Q: The target is an antitoxin Xre/MbcA/ParS toxin-binding domain-containing protein from uncultured Jannaschia sp.

Target sequence: MNRKANDRSKSVVDADGRVTRPAAIHVISKAARRIARAWSLTPDEAARLLDVPDVVWARIAAGSYAEPFEAGQGKRAGLLVALYEDGHRAFEGPLATTWVMRPNTGPDFGGRRPVDLMLDDGIEGMRIVLAHLQYIWYGK

Starting nanobody binder: QLQLVESGGGLVQAGGSMRLSCAASRNLIFYEVGWHRQAPGKQRELVAKIFDEETDYADSVKGRFTISRDNTKNTVYLQMNSLKVEDTAVYYCAADYIFAEVEYWGQGTQVTVSS

A model of the two together, with the target as the first chain:
């Protein structure tokens, strides 16, 4: 039976928060590769940020990954995209992509690179960095 | 914030064709984009939707309407062929962000099909 006109509630994620739609897996994988390239992430850094095994990251990087993402992985992907986009809002020129690798002496970073906070603290670290970018953007 | 602007509507004879455009202020890679329509006295209904390369259509328009996208122009199109008087409606472009329940709508474009 064909879909009804008001089927706007169909989500990219399923009831458990997993990303199972092939189109969503493809788009997320493409975004992850683009972000990894823009930020000059090592394969290990990229795998850890997305919380996937190294072999899974290798498939994502090669463009051949087609399996579901778990709920935490989907959340991480959404945060990485938000960080990438807000980095471009907060900063101009080369800093729009290099900021993530620049040591930051602010209270949350303690001289670490923003990417290190994200690697160390996972989703919570990503949220802290995102809030920092948004503060910069709104403060302009 | 994503802004959507529909264009291409107007008056057309039954059996004719028309193409609607939905121009976005930013790229639509992370959005599922749909065309909806609302005829006078009717509830708004989904007509067609596209995400990446996946498309879906309401039964009433299958075989007559085609949704497509041009990512280089941040634009989604609705090609409408074999138009019928019952296709008369205001057509709206809507975009659903894939990482949150956030939805953006255009202001709509009138399509009038005369017999």
């Amino acid at each position: 039976m064909n879909r009804k006109a008001n089927d706007r509630s169909k989500s990219v994620v399923d009831a458990d928060g997993r990303v199972t739609r092939p189109a969503a897996i493809h788009v997320i994988s493409k975004a992850a590769r683009r972000i990894a390239r823009a930020w000059s992430l090592t394969p290990d850094e990229a795998a850890r940020l997305l919380d996937v095994p190294d072999v899974v990251w290798a498939r994502i990087a090669a463009g051949s990954y087609a399996e579901p993402f778990e709920a935490g992985q989907g959340k991480r992907a959404g945060l990485l995209v938000a960080l990438y986009e807000d980095g471009h809002r907060a900063f101009e020129g080369p800093l729009a992509t290099t900021w993530v690798m620049r040591p930051n002496t602010g209270p949350d970073f303690g001289g670490r690179r923003p990417v290190d906070l994200m690697l160390d603290d996972g989703i919570e670290g990503m949220r802290i960095v995102l809030a920092h970018l948004q503060y910069i953007w709104y403060g302009k | 914030q994503l802004q959507l602007v529909e264009s291409g509507g107007g008056l057309v004879q039954a059996g004719g064709s028309m193409r609607l455009s939905c121009a976005a202020s930013r790229n639509l890679i992370f959005y599922e984009v749909g065309w909806h329509r609302q005829a006078p006295g009717k509830q708004r209904e989904l007509v067609a939707k596209i995400f990446d390369e996946e498309t879906d259509y309401a039964d009433s328009v299958k075989g007559r309407f085609t949704i497509s996208r041009d990512n280089t122009k941040n634009t989604v199109y609705l090609q409408m062929n074999s138009l019928k008087v019952e296709d008369t409606a205001v057509y709206y472009c809507a975009a659903d962000y894939i990482f949150a329940e956030v939805e953006y709508w255009g202001q709509g474009t009138q399509v009038t099909v005369s017999s």

A: Every structure and binding outcome here is a computed prediction, not a measurement.

Q: Numbering each chain sequentially, the first step swaps two binder residues, D52Y in CDR2 and E101D in CDR3. The starting design has no reliable pose, so their original contacts are unknown. Do these swaps cost us anything in binding?

A: No, predicted binding improves, and this becomes the template for further swaps. Y52 hydrogen-bonds to target H26 and lies against H26 and V27, while D101 only grazes target R3 and N6. The ring probably suits that helical surface better than a carboxylate, though the swaps are not separated.

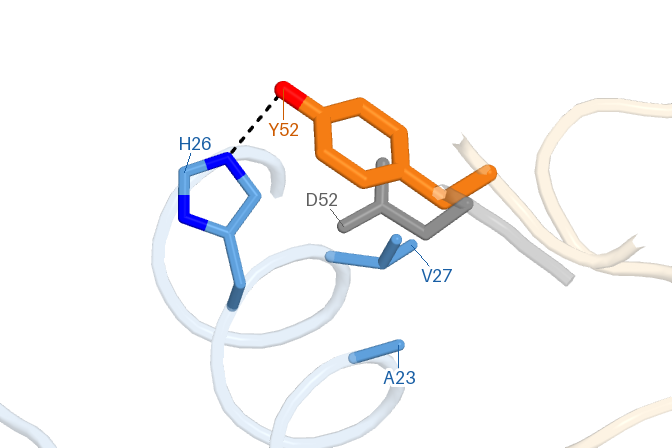
D52Y beside target A23, H26 and V27, with the old side chain gray, the new one orange and target residues blue. The close-ups each come from a single predicted structure, whose polar contacts are dashed; the text goes by what most predictions agree on, which may be fewer bonds.

Q: Binder F51 rests on target A23, A24 and V27, and Y52 on H26 and V27. Does F51D with Y52L make it bind better?

A: No, it is predicted to bind far worse, with no dependable pose. Removing both rings and putting a charge on a nonpolar patch is the likely cause.

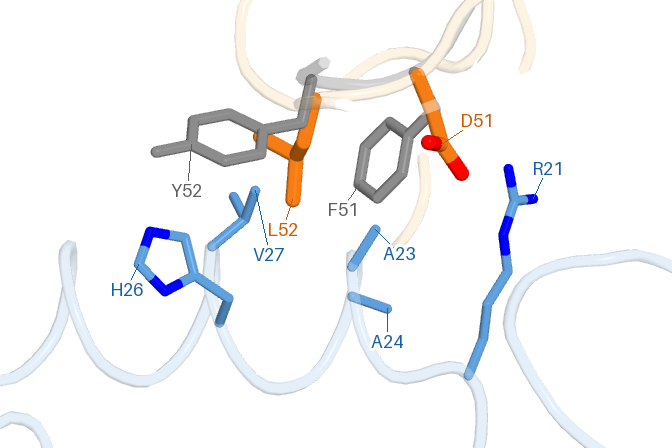
F51D and Y52L, overlaid on the template's pose, with target R21, A23, A24, H26 and V27.

Q: Y52D replaces the partner of target H26 and V27, and I98L alters a CDR3 contact with target V12. Does the pair impair binding?

A: Yes, modelled binding is severely impaired, and the placement becomes uncertain. Losing tyrosine's packing and hydrogen bond could explain it, but I98L's share is unknown.

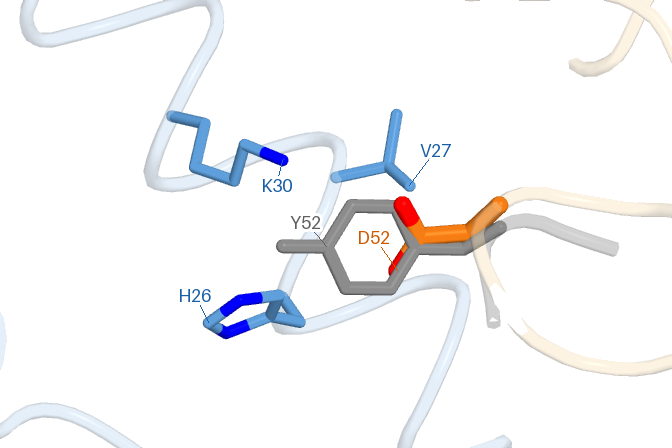
Y52D with target H26, V27 and K30.

Q: Binder E54 forms a salt bridge with target R21 and touches A23, while V102 brushes target R3. Does binding get worse or better with E54D and V102E?

A: Worse, most likely, and no clear pose is predicted. The shorter aspartate may reach target R21 poorly, though the new charge at 102 could also matter.

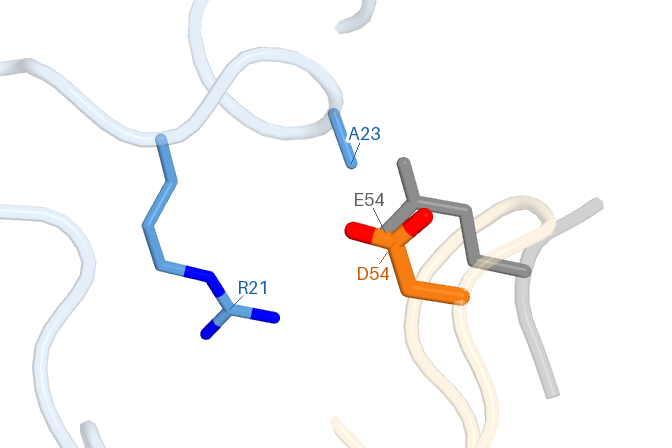
E54D with target R21 and A23.

Q: Binder D96 only skims target K10. Does D96G cost us anything?

A: Yes, some predicted binding is lost. G96 has no lasting contact, and the binder shifts, bringing its F99 against target G74. Glycine may make CDR3 too flexible.

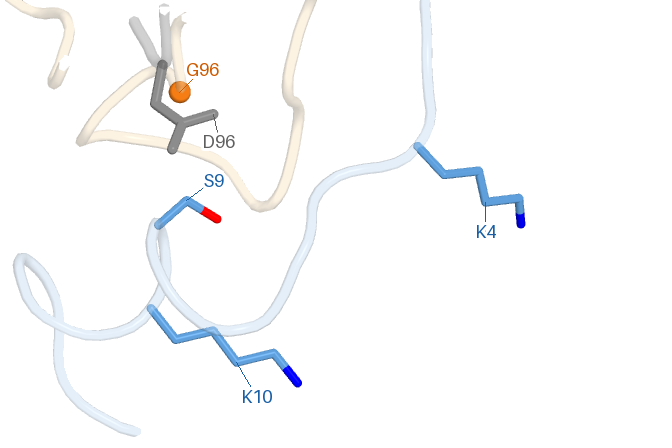
D96G with target K4, S9 and K10.

Q: Binder Y52 sits on target H26 and V27, while E53 has no regular partner. Does Y52D with E53S improve binding?

A: No, computed binding is worse, with no trustworthy pose. Every design so far with D52 lacks one, which points toward the missing tyrosine.

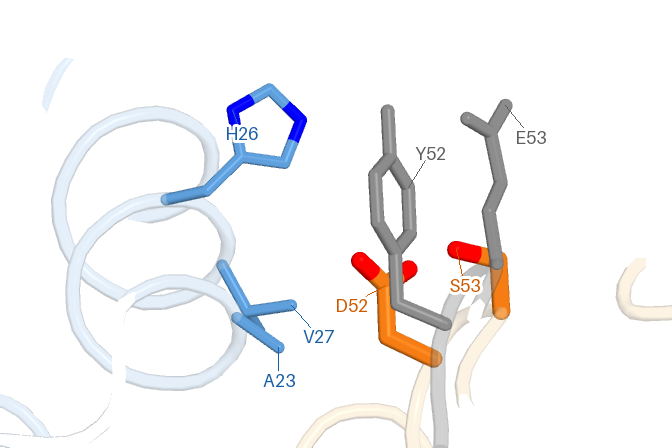
Y52D and E53S with target A23, H26 and V27.

Q: E54L replaces the residue touching target R21 and A23, and D96R the one grazing target K10. Do they impair binding?

A: Yes, predicted binding falls sharply, and no pose is convincing. Leucine cannot form the salt bridge, and arginine may repel target K10, so either could contribute.

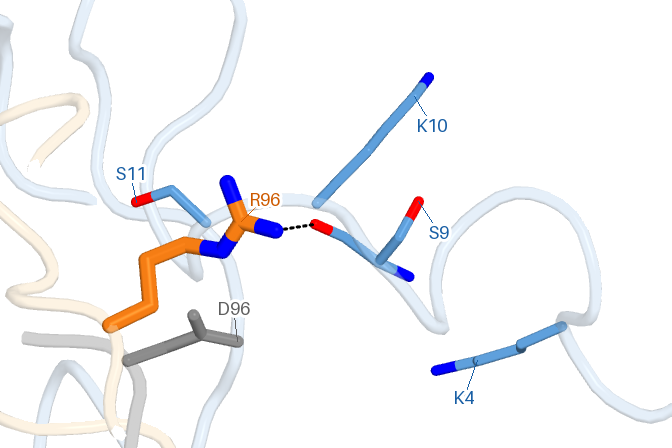
D96R with target K4, S9, K10 and S11.

Q: Next come Y52M, D101L, V102A and E103D. Y52 contacts target H26 and V27, D101 and V102 brush the target's N-terminal stretch, and E103 has no stable contact. Is binding worse or better?

A: Far worse, by the prediction, which cannot place the binder reliably. Methionine lacks tyrosine's ring and hydroxyl, a plausible cause, but four simultaneous swaps blur the blame.

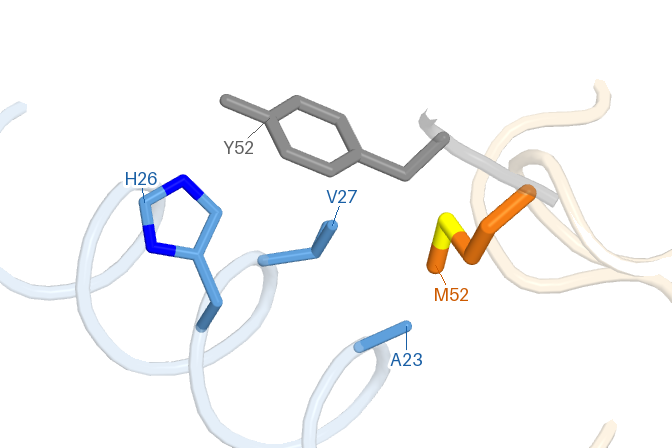
Y52M with target A23, H26 and V27.

Q: Binder E53 holds nothing on the target. Does E53T alone cost us anything?

A: No cost; predicted binding holds about level. The pose moves, but T53 finds no partner either, suggesting a tolerant position. The template stays as it is.

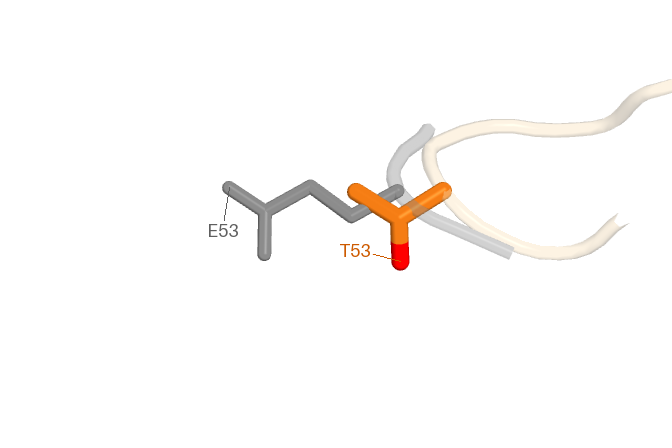
E53T, with no target residue near enough to draw.

Q: In CDR1, F30 lies against target V27, A31 and V81, while binder F51 covers target A23, A24 and V27. Does F30N with F51W make it bind better?

A: No, it is expected to bind far worse, and the pose is unresolved. Asparagine probably gives up nonpolar packing, and tryptophan may be too bulky.

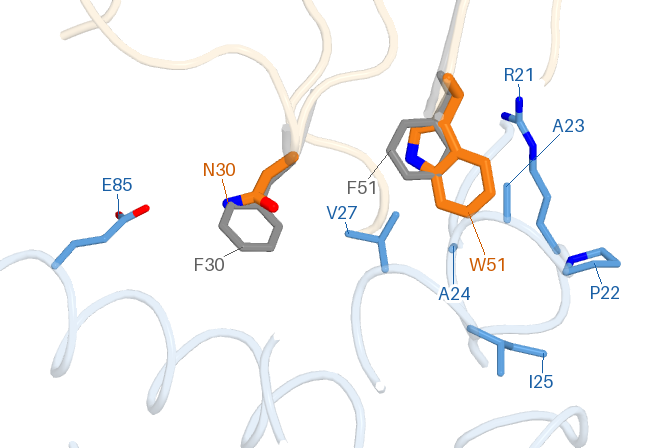
F51W and F30N, overlaid on the template's pose, with target R21, P22, A23, A24, I25, V27 and E85.

Q: Do E53T, T55P, I98L and E103T together impair binding? Of the old residues, only I98 keeps a contact, with target V12.

A: No, they improve predicted binding, and all four enter the template. The binder repositions, and L98 reaches target A24 and I28 as well as V12. The other three still make no stable contact. Leucine's shape may fit this nonpolar patch better, but proline could also help by stiffening CDR2.

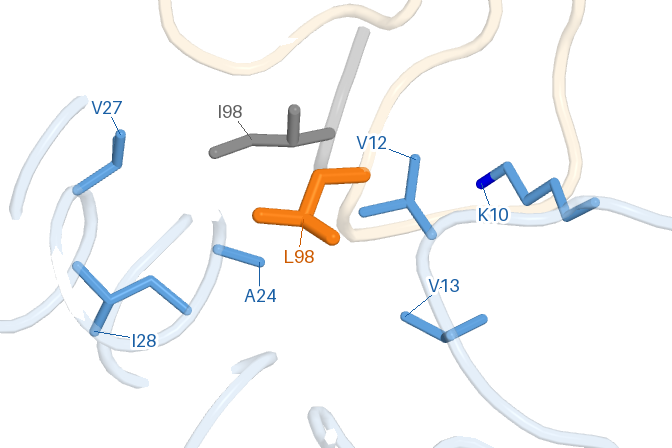
I98L with target K10, V12, V13, A24, V27 and I28.

Q: Binder F51 now meets target V12, R21, A23 and A24, and L98 meets target V12, A24 and I28. Is binding worse or better with F51W and L98P?

A: Far worse, most likely, with no credible pose computed. Both variants containing W51 fare badly, hinting at crowding, but proline may also distort CDR3.

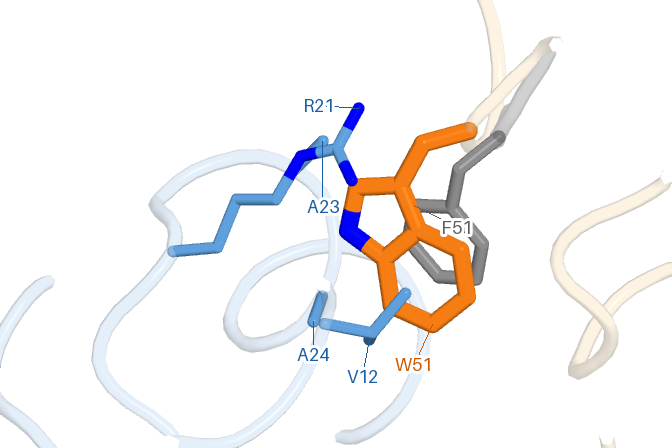
F51W, overlaid on the template's pose, with target V12, R21, A23 and A24.

Q: Binder A100 has a backbone hydrogen bond with target K10. Does A100E cost us anything?

A: No, it brings a large predicted gain and joins the template. E100 has no persistent contact. Elsewhere, binder R26 gains packing against target E85 and N27 gains hydrogen bonds to it, while F30 leaves target A31. Local contacts don't explain the gain, though longer-range attraction to target R8 and K10 might contribute.

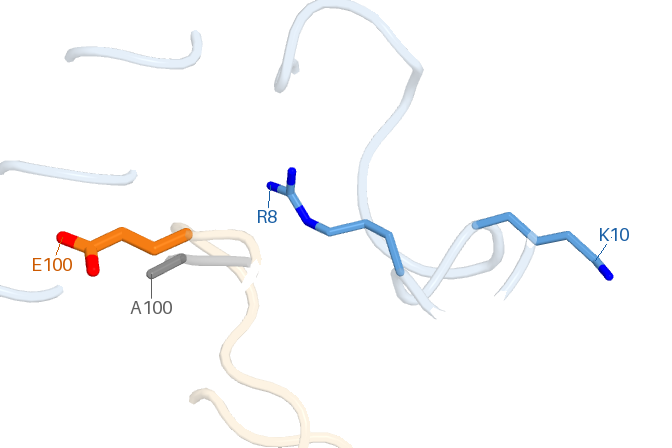
A100E with target R8 and K10.

Q: E100 has no fixed partner on the target. Does E100V make the binder bind better?

A: No, modelled binding is far worse. V100 also lacks a partner, and the pose shifts. Binder F30 and E54 pick up target A31 and A23, respectively, but S25 loses its backbone hydrogen bond with target R89, and R26 and N27 lose contacts with target E85. Glutamate seems to favor the CDR1 contacts indirectly, in a way alanine and valine do not.

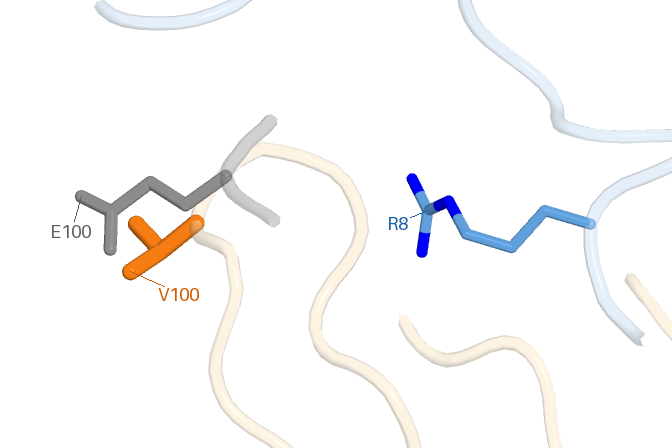
E100V with target R8.

Q: Binder Y52 lies across target A23, H26 and V27 and hydrogen-bonds to H26. Does Y52G impair binding?

A: Yes, predicted binding is impaired. G52 merely grazes target V27, and binder I29, F51 and F99 lose their packing with target V27, R21 and K75, respectively. This lone swap suggests that tyrosine both grips the helix and steadies the wider interface.

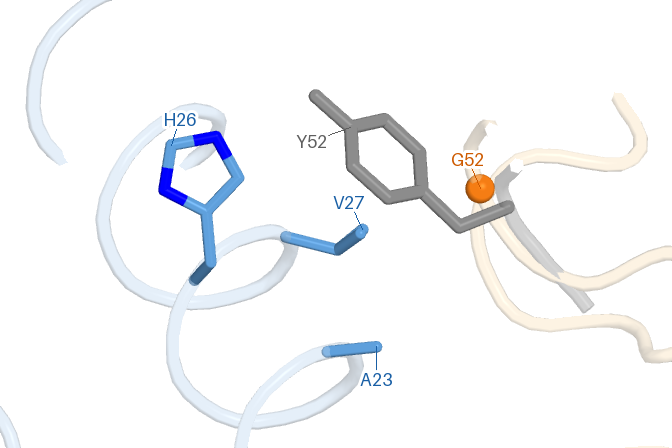
Y52G with target A23, H26 and V27.

Q: Binder F51 nestles against target V12, R21, A23 and A24. Does binding get worse or better with F51L?

A: Far worse, according to the prediction. L51 keeps only target A23 and A24. The binder shifts, gaining contacts with target A31, A23 and A77 but losing some with E85 and R89. Being nonpolar is apparently not enough, and the flat ring's reach probably matters.

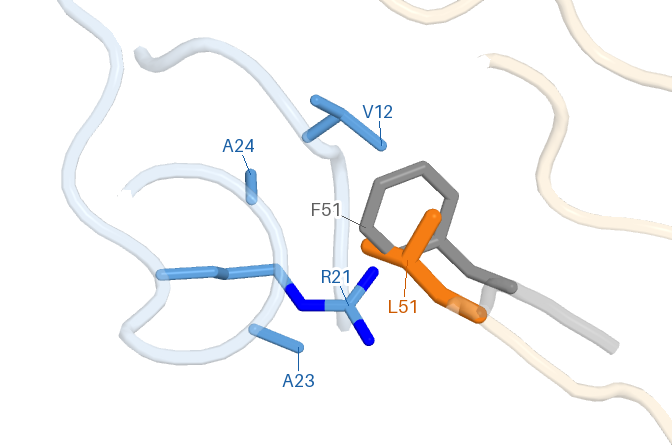
F51L with target V12, R21, A23 and A24.

Q: Which design is best overall?

A: The template carrying D52Y, E53T, T55P, I98L, A100E, E101D and E103T. It is predicted to bind far better than the start, with a confidently modelled interface.

Its sequence: QLQLVESGGGLVQAGGSMRLSCAASRNLIFYEVGWHRQAPGKQRELVAKIFYTEPDYADSVKGRFTISRDNTKNTVYLQMNSLKVEDTAVYYCAADYLFEDVTYWGQGTQVTVSS

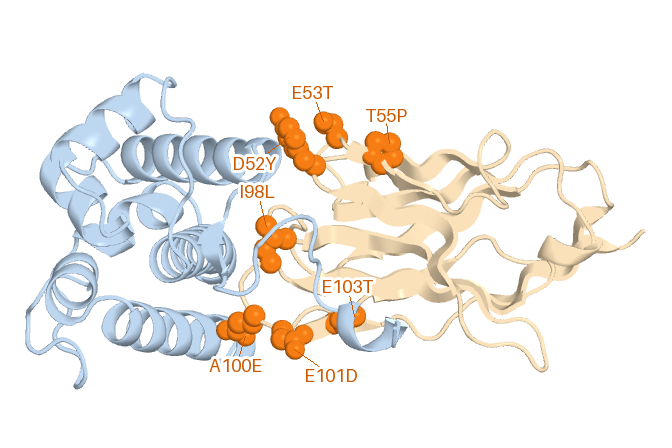
The final complex, with the target pale blue, the binder pale orange and side chains that differ from the start as orange spheres.

Q: What does this target want from a binder?

A: The predictions favor aromatic rings against its helices. Binder F51 covers target V12, R21, A23 and A24, and Y52 covers target A23, H26 and V27, with a hydrogen bond to H26. Single swaps support both. Binder F30 and F99 pack around target I28 and G78, while the aliphatic I29 and L98 meet target V27 and V12.

Polar contacts surround that core. Binder E32 and E54 form salt bridges with target R21, and R26 does so with target E85 and D86, despite sitting near the like-charged R89. Binder N27 hydrogen-bonds to target E85, and S25 to target R89. Glutamate is also favored at binder position 100, even without a direct partner.

In the binder, the predictions argue against losing the ring at 51 or 52, glycine at 96, and alanine or valine at 100. Tryptophan at 51 and replacing F30 or E54 also look unfavorable, though that evidence comes only from combined swaps.